The target is the VHS1019 protein.

Target sequence: MQTLNEAVSEAVQELSVTKTRLELIHQLGKTCPTLSTPTATRVMAQGEADLFEALNALRANQYDAAAVKLNDVITKVNYLSDTLANSLNPVLQPGEEFASSLKNMIYSVRRDLARSHTNAREYGARLQ

Starting nanobody, numbered sequentially rather than by an antibody scheme: EVQLVESGGGVVQPGGSLRLSCAASGSISNIEEMAWYRQAPGKQRELVALIFNGEPLYSADSVKGRFTISRVNAKDTVYLQMNSLRPEDTALYYCYMRKRIRGGGVGYWGQGTLVTVSS

The two are predicted to dock like this:
């Protein structure tokens, strides 16, 4: 059985990578009209800030706080993914390849965040 | 446990070329991302180039036209061809790969290979 400390250490490493990938999405989104609007830019910055706070909470063994902040990040990432998906044709058209790849990268981050959220709640439950 | 091993770093004069290689010590199935990052002394780590789902998706503006990321499917190997090297390219270069698993992904980092560009 993995100790709580070992599990949390691995979770911190995984979430740090997720943070890097969200920052990459922000950088790539600068060349994507749908994701470079003032609203999308603000949502990305808020998501990055929430993710940083989630990471800090996890490092401080504040698992309920981490779960709350992860949920906040997931809300922002859902907005970004929905916004991008709604701008794309159901059948991929020429010229949409970059936006489609970016959408799939956002979906990948979404999956990672959901796993991190589940883990944080599990860690909190283990302290009871 | 799978480990990524970088090679090809070294000391080179401005204008020179280097080819970085990164190979996994074992097989990594379902790789969704391969990337090169770099970190110069006193600076934050930055993404240099990235392949996502087998396609080159990104190169940093500072390296466009000079660096090319590529991969070899059969070997889980990623390369960074670096041409027209400049002193500001001096950094520790890290290989990164991410495999897709149920419910997320797993990332692997190399320990880095040093590139020094100096006369």
């Amino acid at each position: 059985m993995q100790t709580l400390n070992e599990a949390v250490s691995e979770a911190v490493q995984e979430l740090s990578v997720t943070k890097t990938r969200l920052e990459l999405i922000h950088q790539l989104g600068k060349t994507c009209p749908t994701l470079s609007t003032p609203t999308a830019t603000r949502v990305m910055a808020q998501g990055e800030a929430d993710l940083f706070e989630a990471l800090n909470a996890l490092r401080a063994n504040q698992y309920d706080a981490a779960a709350v902040k992860l949920n906040d990040v997931i809300t922002k990432v859902n907005y970004l993914s929905d916004t991008l998906a709604n701008s794309l044709n159901p059948v991929l058209q020429p010229g949409e390849e970059f936006a489609s790849s970016l959408k799939n990268m956002i979906y990948s981050v979404r999956r990672d965040l959901a796993r991190s959220h589940t883990n944080a709640r599990e860690y909190g439950a283990r302290l009871q | 446990e799978v480990q990524l091993v970088e090679s090809g770093g070294g000391v080179v004069q401005p204008g020179g070329s280097l080819r970085l290689s990164c190979a996994a010590s074992g097989s990594i199935s379902n790789i969704e991302e391969m990337a090169w990052y770099r970190q110069a002394p006193g600076k934050q780590r930055e993404l240099v180039a990235l392949i996502f789902n087998g396609e080159p998706l990104y190169s940093a503006d500072s390296v466009k036209g000079r660096f090319t990321i590529s991969r070899v499917n059969a070997k889980d190997t990623v390369y960074l061809q670096m041409n027209s090297l400049r002193p500001e390219d001096t950094a520790l270069y890290y290989c990164y790969m991410r495999k897709r698993i149920r419910g997320g992904g797993v990332g692997y980092w190399g320990q880095g290979t040093l590139v020094t560009v100096s006369s």

Every structure here, and every gain, loss or tie, is a computational estimate rather than a measurement.

Should swapping G to P at position 103, in the binder's CDR3, be avoided? Yes, predicted binding drops. Glycine and proline both only graze the target's R111 and R115, so the contacts do not explain the loss.

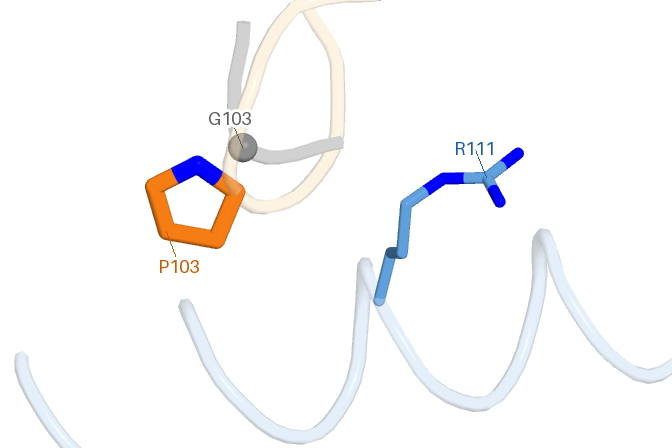
G to P at position 103 near target R111, with the old residue gray, the new one orange and the target blue. Dashes in these pictures mark polar contacts in a single prediction; some don't hold up in repeat predictions, and the text doesn't count them.

Say we instead swap G to D at position 103. Gain, loss, or no real change? No real change is predicted, and glycine stays. Aspartate brushes the target's R115 without forming a salt bridge, while binder G105 loses its backbone hydrogen bond to target D112.

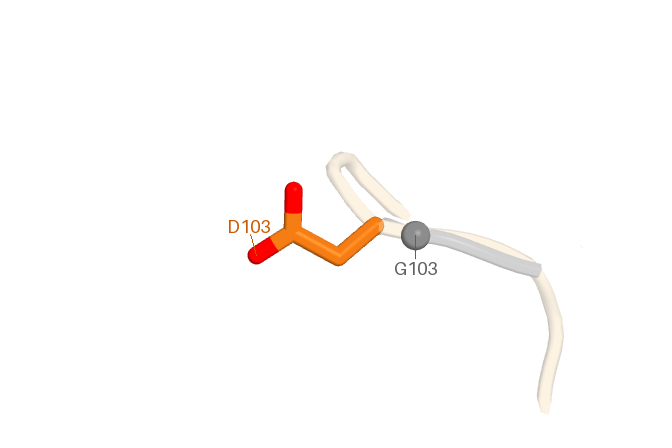
G to D at position 103, with no target residue close enough to show.

Claim: a variant with Y to E at position 58, in CDR2, binds about as well as the starting design. True or false? False; it is predicted to bind far worse. Tyrosine lightly touches the target's Q27 and L28, whereas with glutamate the binder cannot be placed reliably. A charge is probably unwelcome beside that nonpolar leucine.

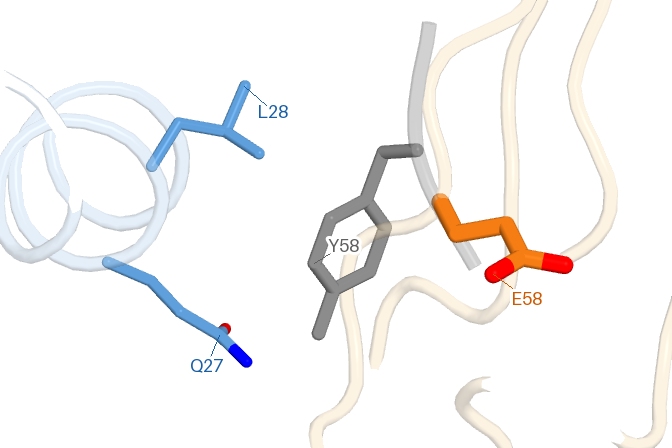
Y to E at position 58, with target Q27 and L28.

True or false: G to D at position 105, in CDR3, would boost affinity. False; computed affinity stays level, and the swap is not kept. Glycine's backbone hydrogen bond to target D112 gives way to a hydrogen bond with target S108 and a salt bridge with target R111. But aspartate sits near the like charge of D112, and binder E32 loses its own bond to S108, so the effects may cancel.

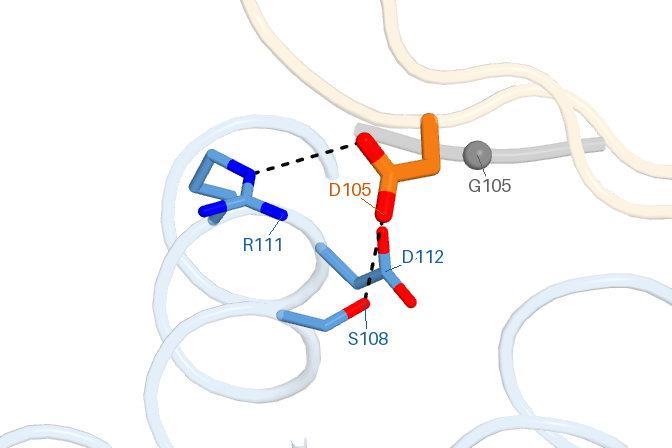
G to D at position 105, with target S108, R111 and D112.

Would a variant with E to M at position 32, in CDR1, be a stronger or a weaker candidate? Much weaker, the prediction says, and no dependable binding arrangement emerges. Glutamate forms salt bridges with the target's R21 and R111 and a hydrogen bond with its S108. Uncharged methionine cannot pair with the arginines this way, which likely costs the binder an anchor.

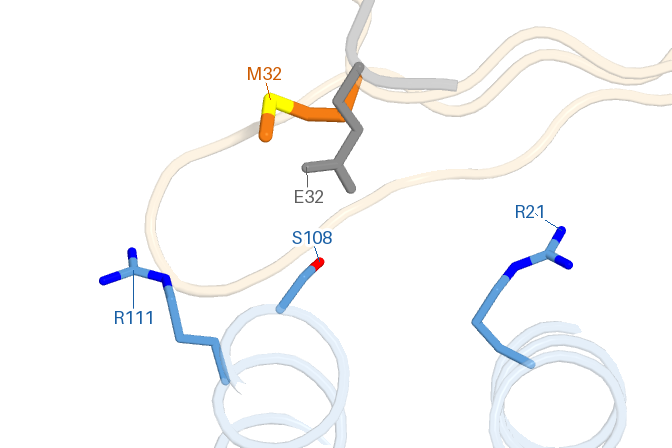
E to M at position 32, with target R21, S108 and R111.

Should Y to W at position 58 be avoided? No, it boosts predicted binding, and this variant becomes the working design. Where tyrosine only skims the surface, tryptophan rests against the target's L24 and L28, its larger ring system plausibly covering these nonpolar residues better. Around target R21, binder E33 gains packing, binder Y37 gains a hydrogen bond, and binder R98 no longer brings a like charge close.

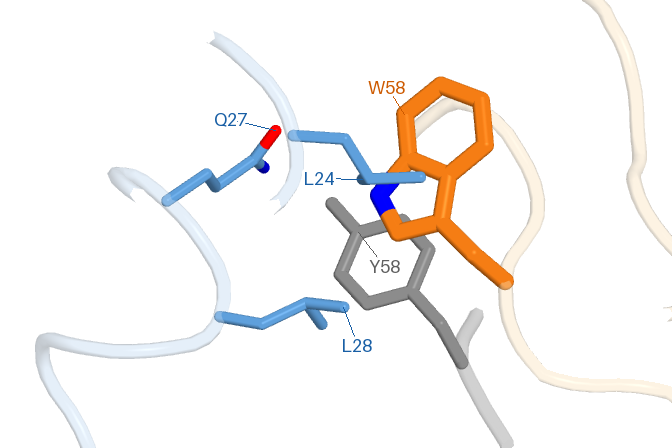
Y to W at position 58, with target L24, Q27 and L28.

Say we put L to N at position 50, in CDR2, into the working design. Gain, loss, or no real change? A predicted loss, so leucine stays. It lies against target R21, while polar asparagine makes only glancing contact with target L24 and M105. Binder E32 gains a salt bridge to R21, but the new contacts of binder E33 and Y37 vanish, and binder R98 again approaches that arginine. Leucine may help organize this area.

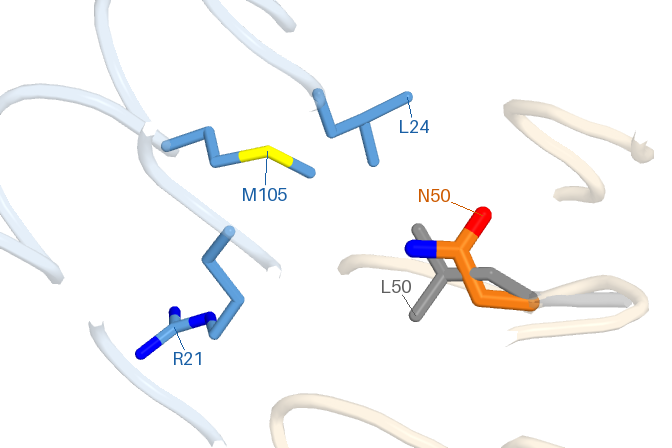
L to N at position 50, with target R21, L24 and M105.

Claim: a variant with R to Y at position 98, in CDR3, and the working design bind about equally. True or false? False; the variant is predicted to bind far better, and it takes over as the working design. Arginine forms salt bridges with the target's E14 and D112. Tyrosine instead lies against the target's V17 and R21 and hydrogen bonds to R21 and D112. A neutral ring with a polar tip seems well suited to this mix of nonpolar and charged neighbors.

The binder also shifts, which may contribute. Its E32 pairs with target R21 and moves clear of target D112, and its L47 and L50 meet target L24 and L28, respectively, though its Y37 and F52 give up contacts.

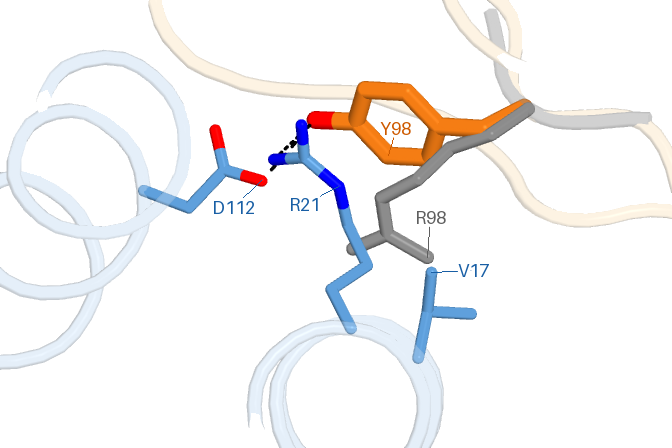
R to Y at position 98, with the old binder laid onto the new pose beside target V17, R21 and D112.

True or false: L to F at position 57, in CDR2, would raise affinity. False; modelled affinity falls sharply. Phenylalanine keeps leucine's contacts with the target's L28, F98 and S101 and also reaches its L102. The contacts do not account for the fall, though the ring may be an awkward fit.

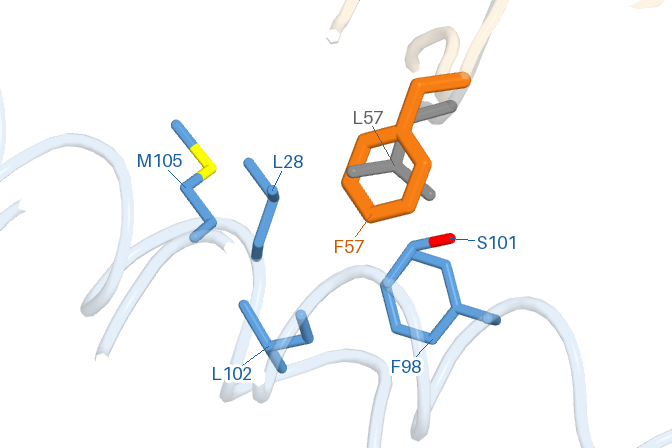
L to F at position 57, with target L28, F98, S101, L102 and M105.

Would G to P at position 103 make the current working design a stronger or a weaker candidate? Neither; the predictions are about equal, and glycine remains. Proline sits against target R115, which glycine only brushes. The same swap is unfavorable in the starting design, so its effect appears to depend on context.

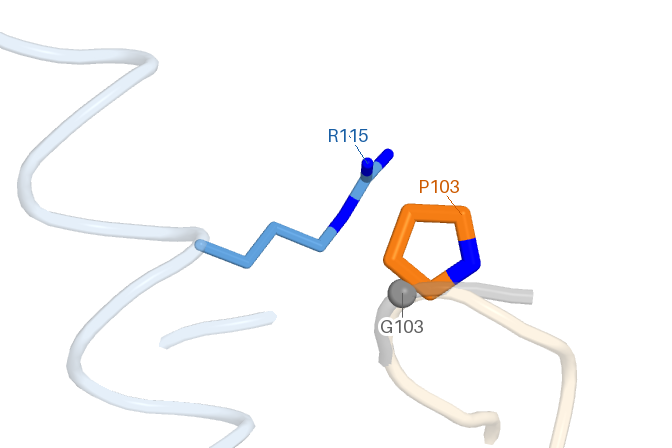
G to P at position 103, with target R115.

Should F to M at position 52, in CDR2, be avoided? Yes, predicted binding drops steeply. Phenylalanine presses against the target's N104 and M105, while methionine holds only M105. Binder L50 also loses that target residue, and binder E32 loses its bonds to target R21 and S108. The rigid ring may brace the neighboring contacts.

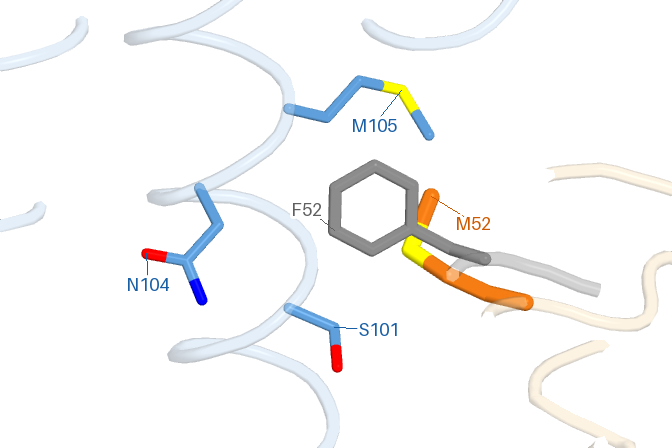
F to M at position 52, with target S101, N104 and M105.

Say we swap G to N at position 107, in CDR3. Gain, loss, or no real change? No real change in computed binding, so the working design stands. Asparagine makes firmer contact with target V17 than glycine does, and binder Y96 reaches target L24, but these additions bring no evident benefit.

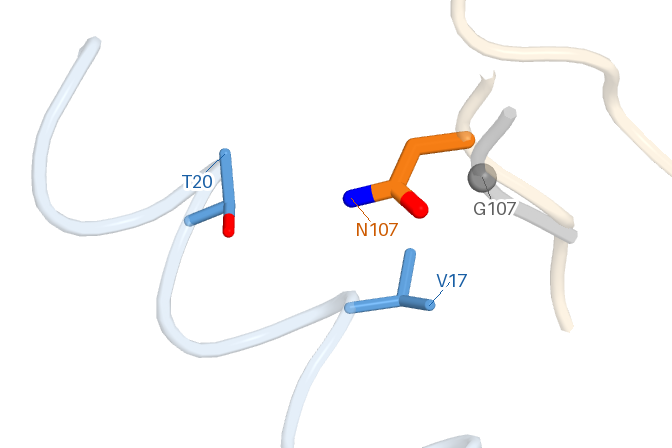
G to N at position 107, with target V17 and T20.

Claim: a variant with W to L at position 58 roughly matches the working design. True or false? False; it is expected to bind far worse, and its placement on the target is uncertain. Tryptophan by now spans the target's Q27, L28 and F98 and hydrogen bonds to its T31. Leucine is probably too small for this patch, and its side chain cannot hydrogen bond.

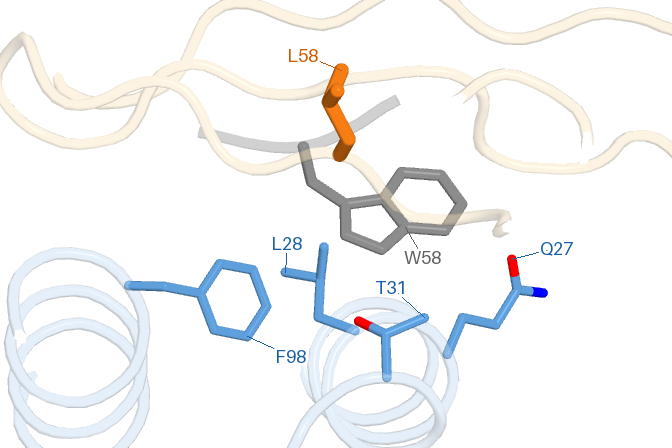
W to L at position 58, with target Q27, L28, T31 and F98.

True or false: W to M at position 58 would improve affinity. False; predicted affinity plunges. Methionine retains target L28 but loses the target's Q27, T31 and F98. Being nonpolar is apparently not enough here, and the broad tryptophan stays.

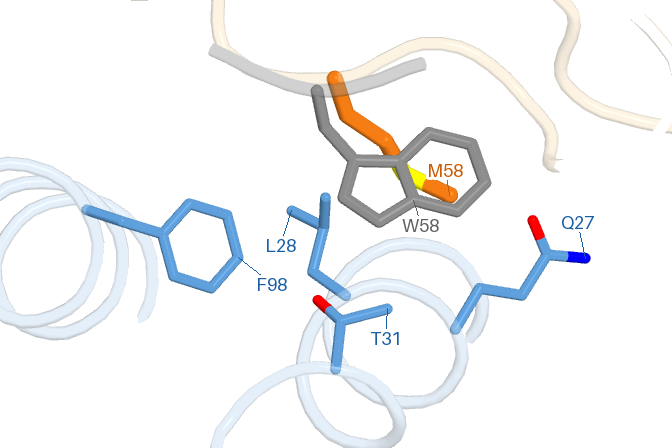
W to M at position 58, with target Q27, L28, T31 and F98.

Would a variant with E to Y at position 33, in CDR1, be a stronger or a weaker candidate? Far weaker, as modelled. Tyrosine still lies against target R21 and adds target L24, but glutamate's salt bridge to R21 is gone, as are binder E32's bonds to target R21 and S108. Extra packing seems a poor substitute for charge pairing here.

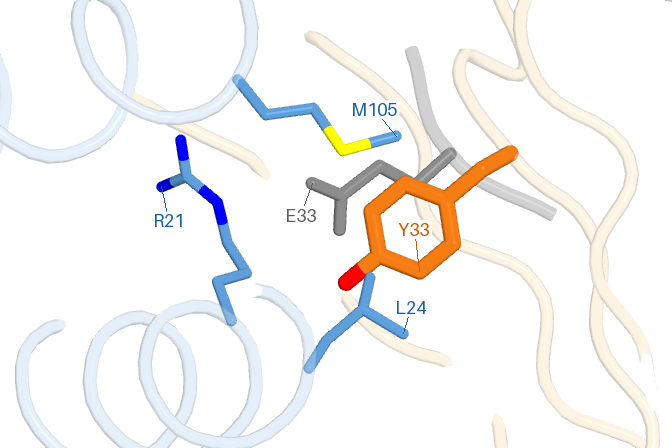
E to Y at position 33, with target R21, L24 and M105.

Should F to V at position 52 be avoided? Yes, computed binding is much weaker. Like methionine, the smaller valine keeps target M105 but loses target N104, and binder E32 again lets go of target R21 and S108. Both variants suggest that the ring supports contacts beyond its own.

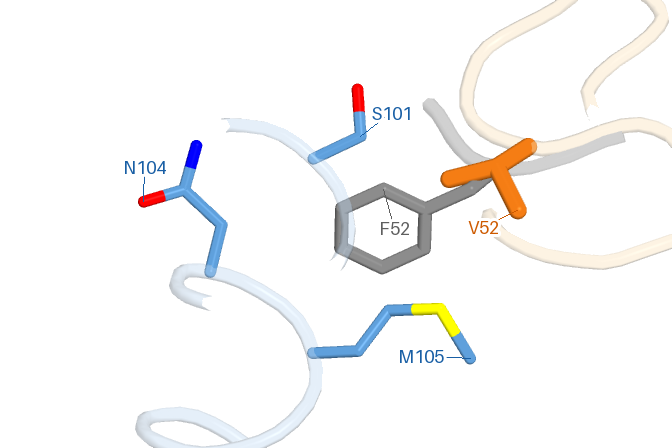
F to V at position 52, with target S101, N104 and M105.

Say we swap E to G at position 55, in CDR2. Gain, loss, or no real change? A predicted gain, and the swap is kept. Neither residue touches the target consistently, so the effect is probably indirect, perhaps through glycine letting the loop resettle. The binder's E33, L50 and F52 gain contact with the target's M105, L24 and L28, respectively. In exchange, the binder's L50, F52 and L57 part from the target's M105, N104 and L28, in that order.

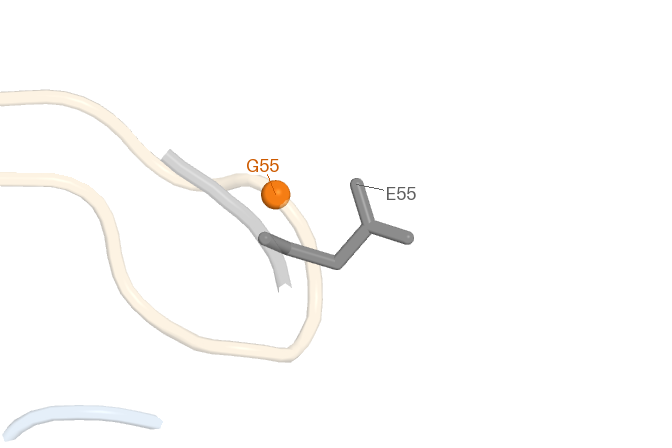
E to G at position 55, with no target residue close enough to show.

The best design overall combines Y to W at position 58, R to Y at position 98 and E to G at position 55. It is predicted to bind far better than the start, with a confidently modelled interface.

Final sequence: EVQLVESGGGVVQPGGSLRLSCAASGSISNIEEMAWYRQAPGKQRELVALIFNGGPLWSADSVKGRFTISRVNAKDTVYLQMNSLRPEDTALYYCYMYKRIRGGGVGYWGQGTLVTVSS

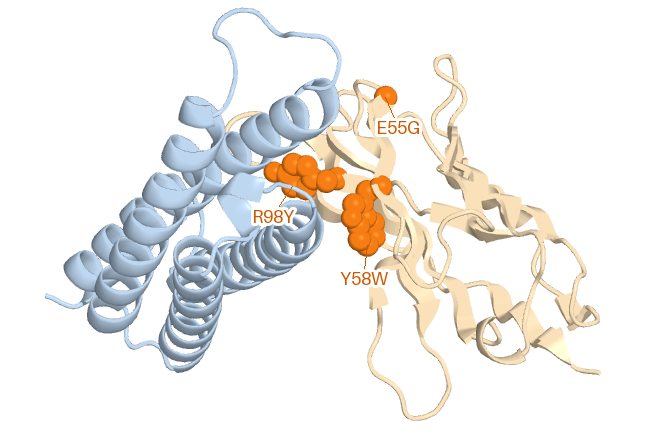
The whole final complex, with the target pale blue, the binder pale orange and the changed side chains as orange spheres.

Against this target, the predictions favor aromatic side chains at three binder positions. W58 covers the target's L28 and F98, while F52 spans its L28, F98, S101, L102 and M105. Binder Y98 rests on the target's V17 and R21 and hydrogen bonds to its R21 and D112. Around them, the binder's L47, L50, P56 and Y96 add packing. Glutamates are favored at binder positions 32 and 33, where they pair with target R21, and glycine is favored at 55, away from direct contact.

The predictions argue against trading those glutamates for uncharged residues, losing the rings at 52 or 58, putting polar asparagine at 50, or enlarging leucine to phenylalanine at 57. The swaps tried at the CDR3 glycines 103, 105 and 107 offer no predicted gain, even when they add contacts.